Reshaping an antibody against a cupin barrel

The starting design is an antibody Fv whose binding loops sit across the strands and loops of a cupin 2 conserved barrel domain-containing protein from Phytohabitans flavus.

Target: MVKSEEQTRPVRLDGWRDASLTRIAELPVGVSVVLYEVQPGGCMRLSGQEDHEALMVLAGSGWVEADDGDRQPVGSGHRVSVRPDDSVTIGTERGLALLSIFGGWMLPE

Starting design: VH: EVQLQESGPSLVKPSQTLSLTCSVTGDSGLFEKYNWIRKFPGNKLEYMGYITLVEFINYNPSLESRISITRDTSKNQYYLQLNSVTTEDTATYFCARSTLTWTIRYWGQGTTLTVSS VL: QAVVTQESALTTSPGETVTLTCRSSTGAVTTTNLANWVQEKPDHLFTGLIGGTSNRNPGVPARFSGSLIGDKAALTITGAQTEDEAIYFCALLYSFNLVFGGGTKLTVL

The predicted pose of the binder on its target:
């Protein structure tokens, strides 16, 4: 029997607005699988990370913006790669869902 | 730069609850671990448990009935609570940040807590 | 419960190569134990050196390397320096818990 007590929760951190996280899985050796959901007009911020994060847009559309870079559009099927020490904000006008897989691995450029 | 600083009382009586705070400066990813580790007299280290920014939590099984690790979303602070202490809980307590893959990169300076009547 | 064992003390001289080992009571140490090596200098000054068996933390001198040797994790200091005199702890991952060894006091002449 699965005893998952994890549920979707709002994220209450600086740079996050109207966005939530659902914990899908965590493995002891340091792999996490997470669903992010950003409501219309909301955003989320990824910064201070010490490992690569790979996110795939599952649904919706939005934008990704580095602190020192251009805003780029993203939509279903796009991948967002966040390198260690990158800082990015991801936002949406109409809603966005992203699947994230964390782990100590390198992503293709 | 990431910095961690432990604070709290230096003396607790047996059977009481010890409570310590880890204050953190610097940015963090969602899944970096904020660990509590203690060093006993005699140079023995014991891992106690972790919490992440998104409240993923795990504890050392030997402490699971007595330990609670929590955080305050507004203060960038992480808290250790250990119930029903005995003199065997006398130690120097550290908070430390590790990567998702358990690599310990940042250590606090430690705070010594004595359990005595 | 797993017991992690290290040499209690080792002595070396400046310029020499020294290897510290880390043994698991449960069997051979593997990469899934994600071995950590940390250095303690006087007044509780802890520095993380190595994680994931062999991954040097940023800023750690290249003379420190981690590996698996036989059934053990190992920390090798190639060309030891007088400032390397310290206590070195290893930690091995078991499920969601780290278990520390008893520490090796390294004396450098």
């Amino acid at each position: 029997m699965v005893k998952s007590e994890e549920q979707t929760r709002p994220v209450r951190l600086d740079g996050w607005r109207d966005a939530s996280l659902t914990r899908i899985a965590e493995l002891p050796v340091g792999v996490s699988v997470v669903l992010y959901e950003v409501q219309p007009g909301g955003c989320m911020r990824l910064s201070g990370q010490e490992d690569h994060e790979a996110l795939m847009v599952l649904a919706g559309s939005g934008w990704v913006e580095a602190d020192d870079g251009d805003r780029q559009p993203v939509g279903s099927g796009h991948r967002v790669s966040v390198r260690p020490d990158d800082s990015v904000t991801i936002g949406t006008e109409r809603g966005l869902a992203l699947l994230s897989i964390f782990g100590g691995w390198m992503l293709p450029e | 730069e990431v910095q961690l600083q432990e604070s709290g009382p230096s003396l607790v009586k047996p059977s009481q609850t010890l409570s310590l705070t880890c204050s953190v400066t610097g940015d963090s990813g969602l899944f970096e671990k904020y660990n509590w580790i203690r060093k006993f007299p005699g140079n023995k280290l014991e891992y106690m448990g972790y919490i992440t920014l998104v409240e993923f939590i795990n504890y050392n099984p030997s402490l699971e009935s007595r330990i609670s690790i929590t955080r305050d979303t507004s203060k960038n602070q992480y808290y250790l609570q250990l119930n029903s202490v005995t003199t065997e809980d006398t130690a120097t307590y550290f908070c430390a940040r590790s990567t998702l893959t358990w690599t310990i990169r940042y250590w606090g300076q430690g705070t010594t807590l004595t359990v005595s009547s | 419960q797993a017991v992690v064992t290290q040499e209690s003390a080792l002595t070396t001289s400046p310029g020499e190569t020294v290897t510290l080992t880390c043994r698991s009571s449960t069997g051979a140490v593997t990469t899934t134990n994600l071995a950590n090596w940390v250095q303690e200098k006087p007044d509780h000054l802890f520095t993380g050196l190595i994680g994931g068996t062999s991954n040097r933390n940023p800023g750690v001198p290249a003379r420190f390397s981690g590996s698996l040797i036989g059934d053990k994790a190992a920390l090798t200091i190639t060309g030891a320096q007088t400032e390397d005199e310290a206590i070195y702890f290893c930690a091995l991952l078991y499920s969601f818990n780290l278990v520390f060894g008893g520490g090796t006091k390294l004396t450098v002449l």

H: and L: mark the heavy and light chains, each numbered sequentially, and unprefixed residues belong to the target. In CDR-H1, H:L30 rests on W16 and Y36, and H:F31 on V34 and F102. CDR-H2 faces L21, R23 and E26. CDR-H3 lies against G30 and F102 and sends two arginines to E50, while the light chain covers E26 through V29. All structures and outcomes here come from computation, not experiment.

True or false: H:S28Q with H:Y106F would boost affinity? False; predicted affinity stays level. Both positions are peripheral. Glutamine in CDR-H1 grazes L13 instead of S47 and G48, and the CDR-H3 ring skims E50 with or without its hydroxyl. H:G29 loses a backbone hydrogen bond to G48 as some packing appears elsewhere. The start remains the running best.

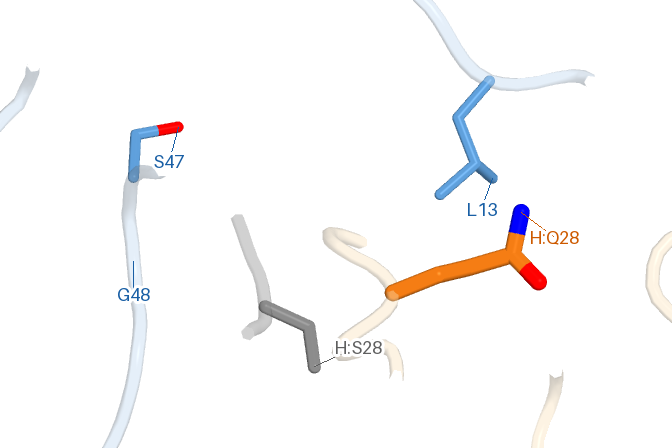
H:S28Q near L13, S47 and G48, with the old side chain gray, the new one orange and target residues blue. The close-ups each come from a single predicted structure, whose polar contacts are dashed; only those that persist from model to model count as bonds in the text.

Is H:R105N with L:S95L better, worse or a tie? Worse, by prediction, and the complex cannot be placed reliably. L:S95 in CDR-L3 only brushes P28, whereas H:R105 forms a salt bridge with E50 that neutral asparagine cannot. The missing charge is a plausible cause, though this round cannot separate the two.

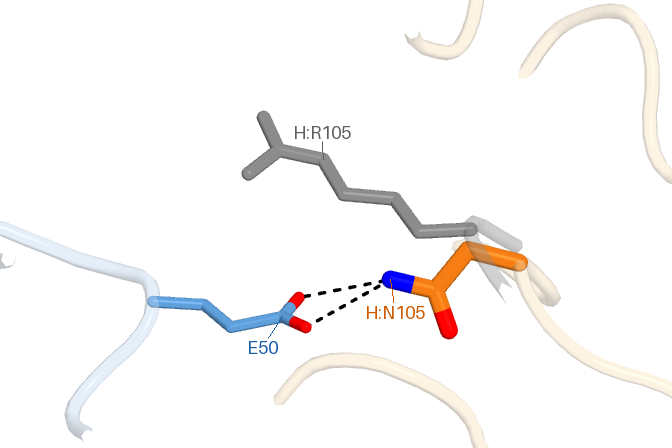
H:R105N beside E50.

Is H:E32D with H:L100Q harmful or helpful? Helpful, the prediction says. Glutamine keeps leucine's packing on G30 and F102 and adds hydrogen bonds to S32 and the G30 backbone. The shorter aspartate gives up a bond to the E50 backbone but no longer crowds the like-charged D51. Either could help, even though H:R97 loses its salt bridge to E50. The pair becomes the running best.

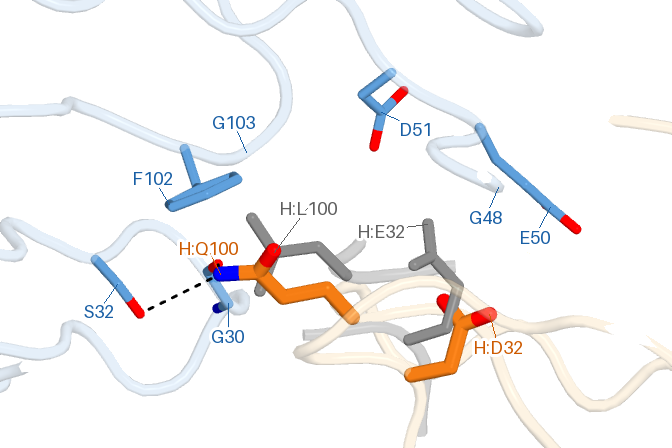
H:L100Q and H:E32D among G30, S32, E50, D51 and F102.

Would H:Y50R with H:Q100D boost affinity? No; predicted affinity falls sharply, and no dependable pose emerges. The pair replaces the tyrosine that hydrogen bonds to E26 and the glutamine that bonds to G30 and S32. Aspartate has no side-chain hydrogen to donate and brings negative charge near D51, but the arginine may share the blame.

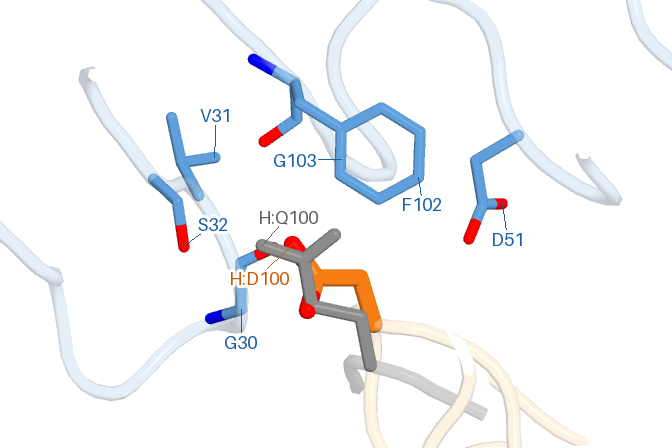
H:Q100D near G30, S32, D51 and F102.

How would you tag H:E55Y: better, worse or tie? A predicted tie. This CDR-H2 position trades a backbone hydrogen bond with R9 for packing against the same residue, apparently an even exchange. The glutamate stays.

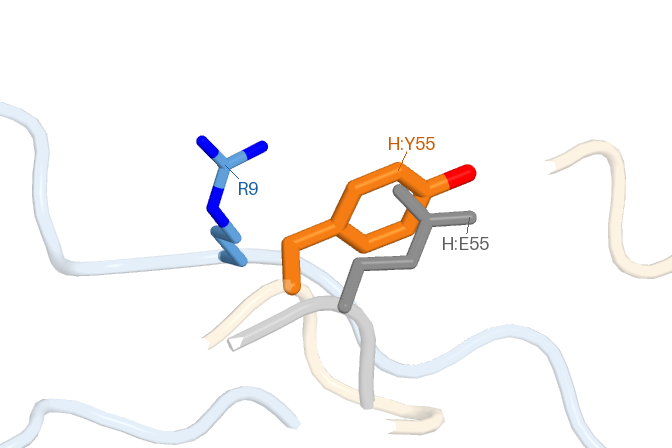
H:E55Y next to R9.

Does L:S95L alone harm or help? Neither, in the model. Serine skims M1 and P28, and leucine settles against M1 with no net benefit, so it is not kept. Its harmlessness here points toward H:R105N as the trouble in round two, although the background has since changed.

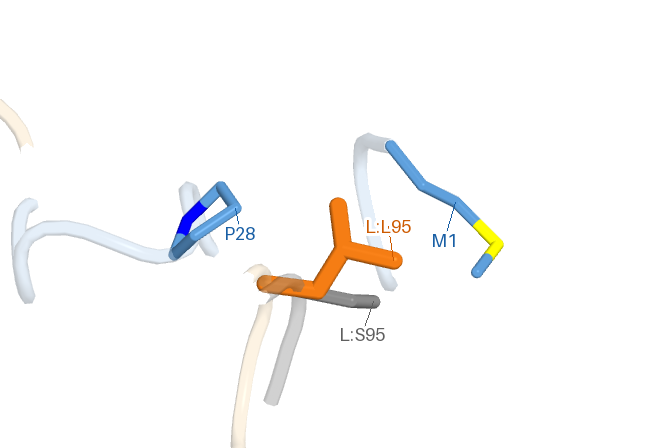
L:S95L near M1 and P28.

True or false: H:F56H would raise affinity? False; computed affinity holds steady. Phenylalanine in CDR-H2 packs on R9, L21 and R23. Histidine keeps the R23 packing and hydrogen bonds to E5 and R23, so polar gains seem to offset the lost nonpolar contact. The running best is unchanged.

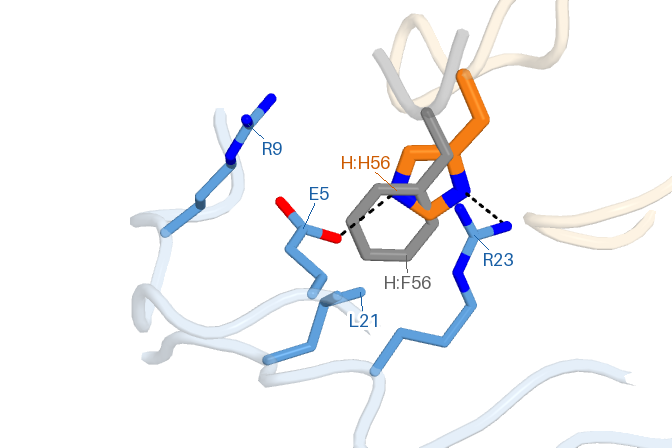
H:F56H among E5, R9, L21 and R23.

Better, worse or tie for H:F31K with H:Y50F? The model calls a tie. Lysine leaves V34 but still lies along F102, and its charged tip finds a hydrogen bond to Y36 and a salt bridge to E53. Removing the hydroxyl from H:Y50 ends its bond to E26. Gains and losses may cancel, and neither substitution is kept.

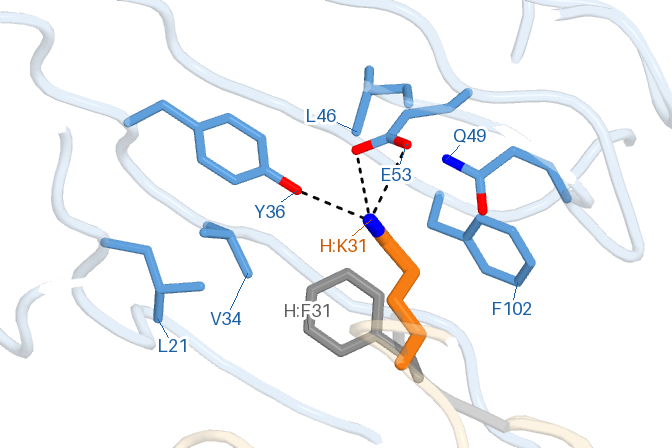
H:F31K among V34, Y36, E53 and F102.

Is H:F56W with L:S95N harmful or helpful? Helpful, according to the prediction. Tryptophan keeps R23 and shifts from R9 and L21 toward E26, S32 and V34, spreading its broad ring over the strands. The H:R97 salt bridge to E50 also returns. Asparagine merely grazes P28, making tryptophan the likelier contributor, though it is not tested alone. Both join the running best.

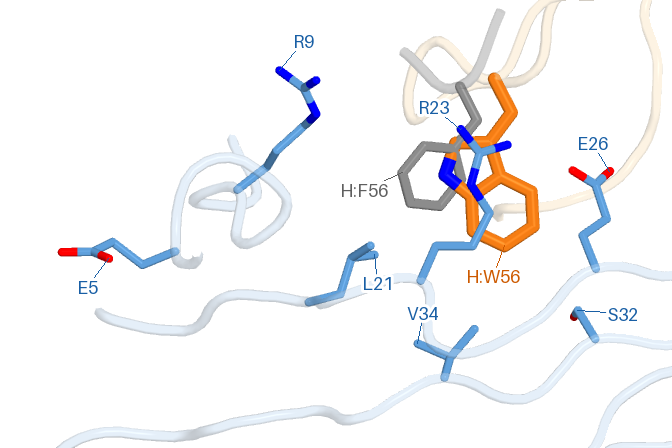
H:F56W with R9, L21, R23, E26, S32 and V34.

Would H:Q100H boost affinity? Yes, predicted affinity goes up. Histidine preserves the G30 backbone bond and the packing on G30 and F102. It gives up the bond to S32, but now packs against D51 and hydrogen bonds to it. A flat ring that can donate hydrogen bonds seems well suited to a spot with both aromatic and acidic neighbors. This becomes the running best.

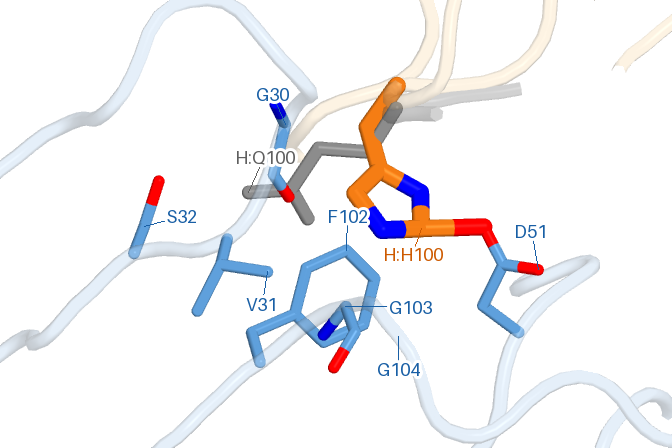
H:Q100H among G30, S32, D51 and F102.

Which tag fits H:F31W: better, worse or tie? Worse, by a large predicted margin. Both rings pack on L21, V34 and F102, so the contacts do not explain the drop. Tryptophan may simply be too bulky here, and phenylalanine stays.

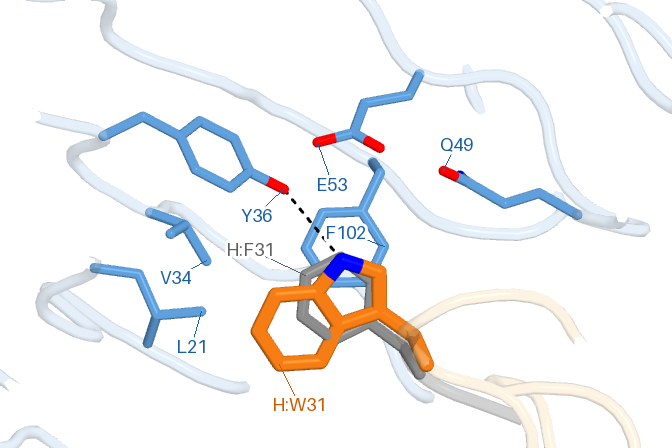
H:F31W against L21, V34 and F102.

Does L:F96N harm or help? It harms predicted binding. This CDR-L3 phenylalanine spans M1, K3, E26, L27 and P28, while the small, polar asparagine only brushes E26. The hydrogen bonds from H:Y50 to E26 and from H:N58 to K3 also vanish, suggesting that the ring steadies its neighbors.

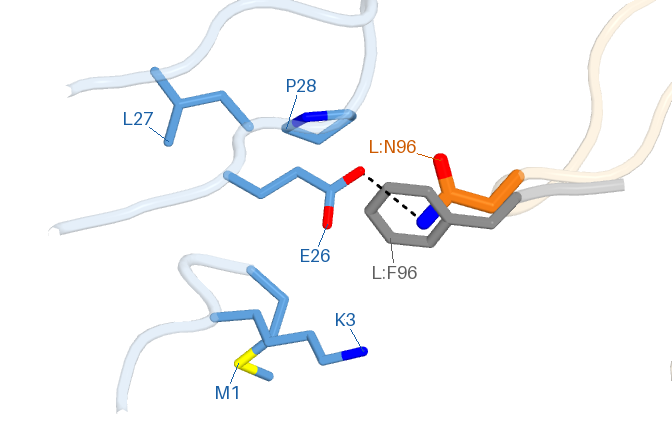
L:F96N near M1, K3, E26, L27 and P28.

True or false: H:F31S with L:L34S would improve affinity? False; modelled affinity drops steeply. The heavy-chain serine leaves L21 and V34 and hardly reaches F102, while the one in CDR-L1 loses leucine's hold on V29. Two nonpolar patches are uncovered at once, and the cost cannot be divided between them.

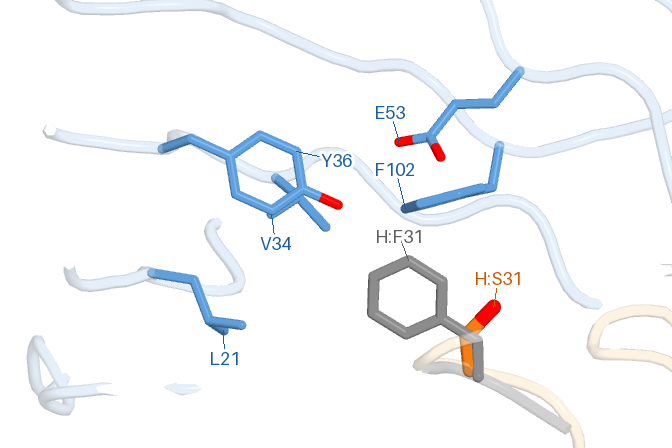
H:F31S near L21, V34 and F102.

Is H:R105K better, worse or a tie? A tie, as computed. Lysine makes the same salt bridge to E50 as arginine. Together with the asparagine result, this suggests that positive charge matters more here than the shape carrying it. Arginine is retained.

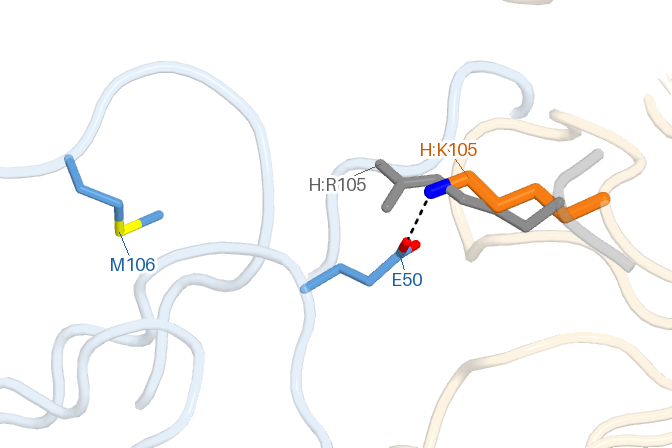
H:R105K beside E50.

Is H:T99S with H:H100D harmful or helpful? Very harmful, by prediction. Serine swaps threonine's packing on E50 for a hydrogen bond to D51. Aspartate keeps F102 and makes a backbone bond to D51, but loses G30, and H:W102 loses its bond to the P28 backbone. Both variants with aspartate here fare badly, which fits repulsion from D51, though each carries a second substitution.

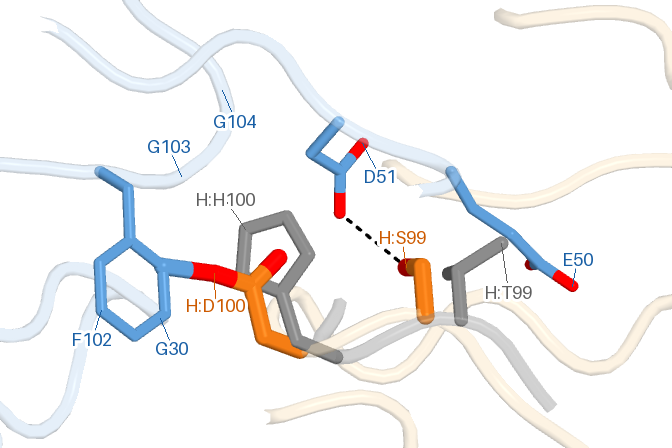
H:H100D and H:T99S near G30, E50, D51 and F102.

Would H:N58R boost affinity? No, predicted affinity goes down. Arginine in CDR-H2 replaces a hydrogen bond to K3 with a salt bridge to E26, but H:W56 comes off E26 and L:F96 off K3. The new charge pair seems to disturb packing that is worth more.

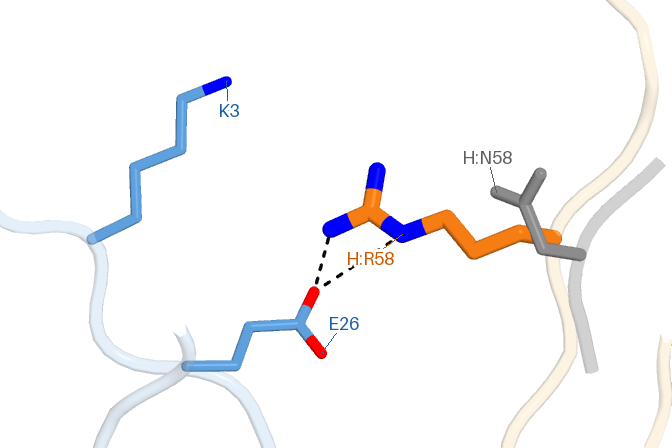
H:N58R with K3 and E26.

Better, worse or tie for L:N95K with L:F96L? Far worse, the model says. Lysine has no lasting contact where asparagine skims M1 and P28. Leucine retains only a faint touch on E26 from phenylalanine's broad footprint, and H:Y50 and H:W56 both let go of E26. This echoes L:F96N, although the lysine may add to the loss.

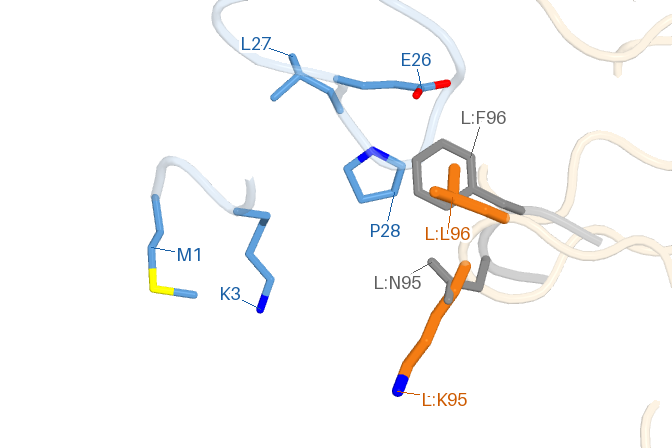
L:F96L and L:N95K near M1, K3, E26, L27 and P28.

Is H:L30I with L:F96L harmful or helpful? Harmful, and the predicted loss is large. Isoleucine branches nearer the backbone, keeping W16 and gaining L13 but leaving Y36 and L46. The light-chain leucine packs only on E26, and L:L93 slips off V29. Neither substitution is isolated, but every variant lacking L:F96 does worse.

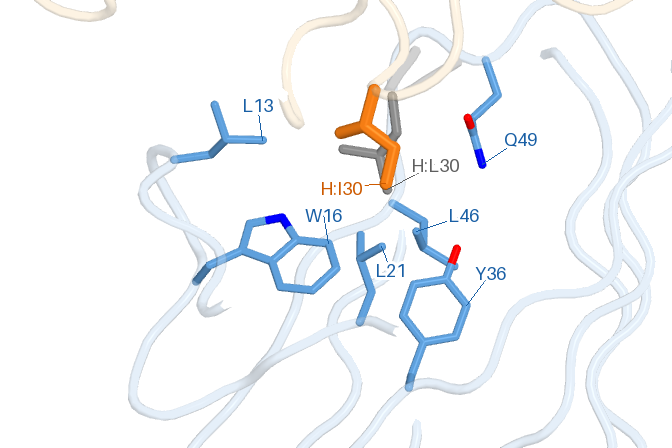
H:L30I among L13, W16, Y36 and L46.

The best design overall comes from round ten and carries H:E32D, H:F56W, H:L100H and L:S95N. It is predicted to bind far better than the start, with a confidently modelled interface.

Final design: VH: EVQLQESGPSLVKPSQTLSLTCSVTGDSGLFDKYNWIRKFPGNKLEYMGYITLVEWINYNPSLESRISITRDTSKNQYYLQLNSVTTEDTATYFCARSTHTWTIRYWGQGTTLTVSS VL: QAVVTQESALTTSPGETVTLTCRSSTGAVTTTNLANWVQEKPDHLFTGLIGGTSNRNPGVPARFSGSLIGDKAALTITGAQTEDEAIYFCALLYNFNLVFGGGTKLTVL

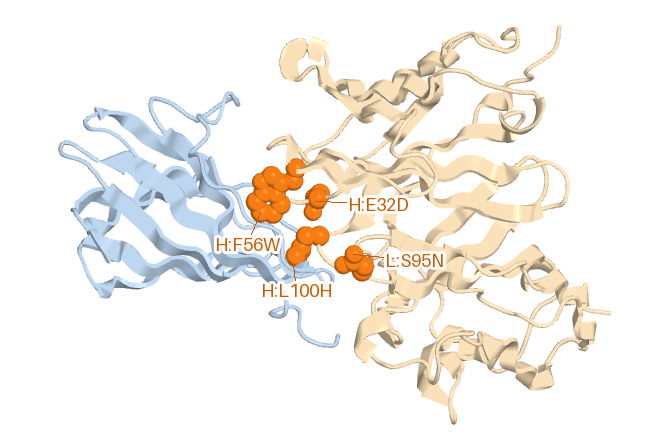
The whole final complex, with the target pale blue, the binder pale orange and side chains that differ from the start as orange spheres.

For this target, the predictions favor well-fitted rings: tryptophan at H:56 across the strands from L21 to V34, phenylalanine at L:96 over E26 to P28, and phenylalanine at H:31 against L21, V34 and F102. Lysine may also serve at H:31 by reaching E53. At H:100 they favor histidine, which packs on F102 while bonding to G30 and D51, and at H:105 a positive charge facing E50. Leucines at H:30 and L:34 cover nonpolar patches and look worth keeping, while H:55 appears more forgiving.

The predictions argue against tryptophan at H:31, a smaller residue at L:96 and arginine at H:58. On the weaker evidence of paired substitutions, they also discourage aspartate at H:100, serine at H:31 and a neutral residue at H:105.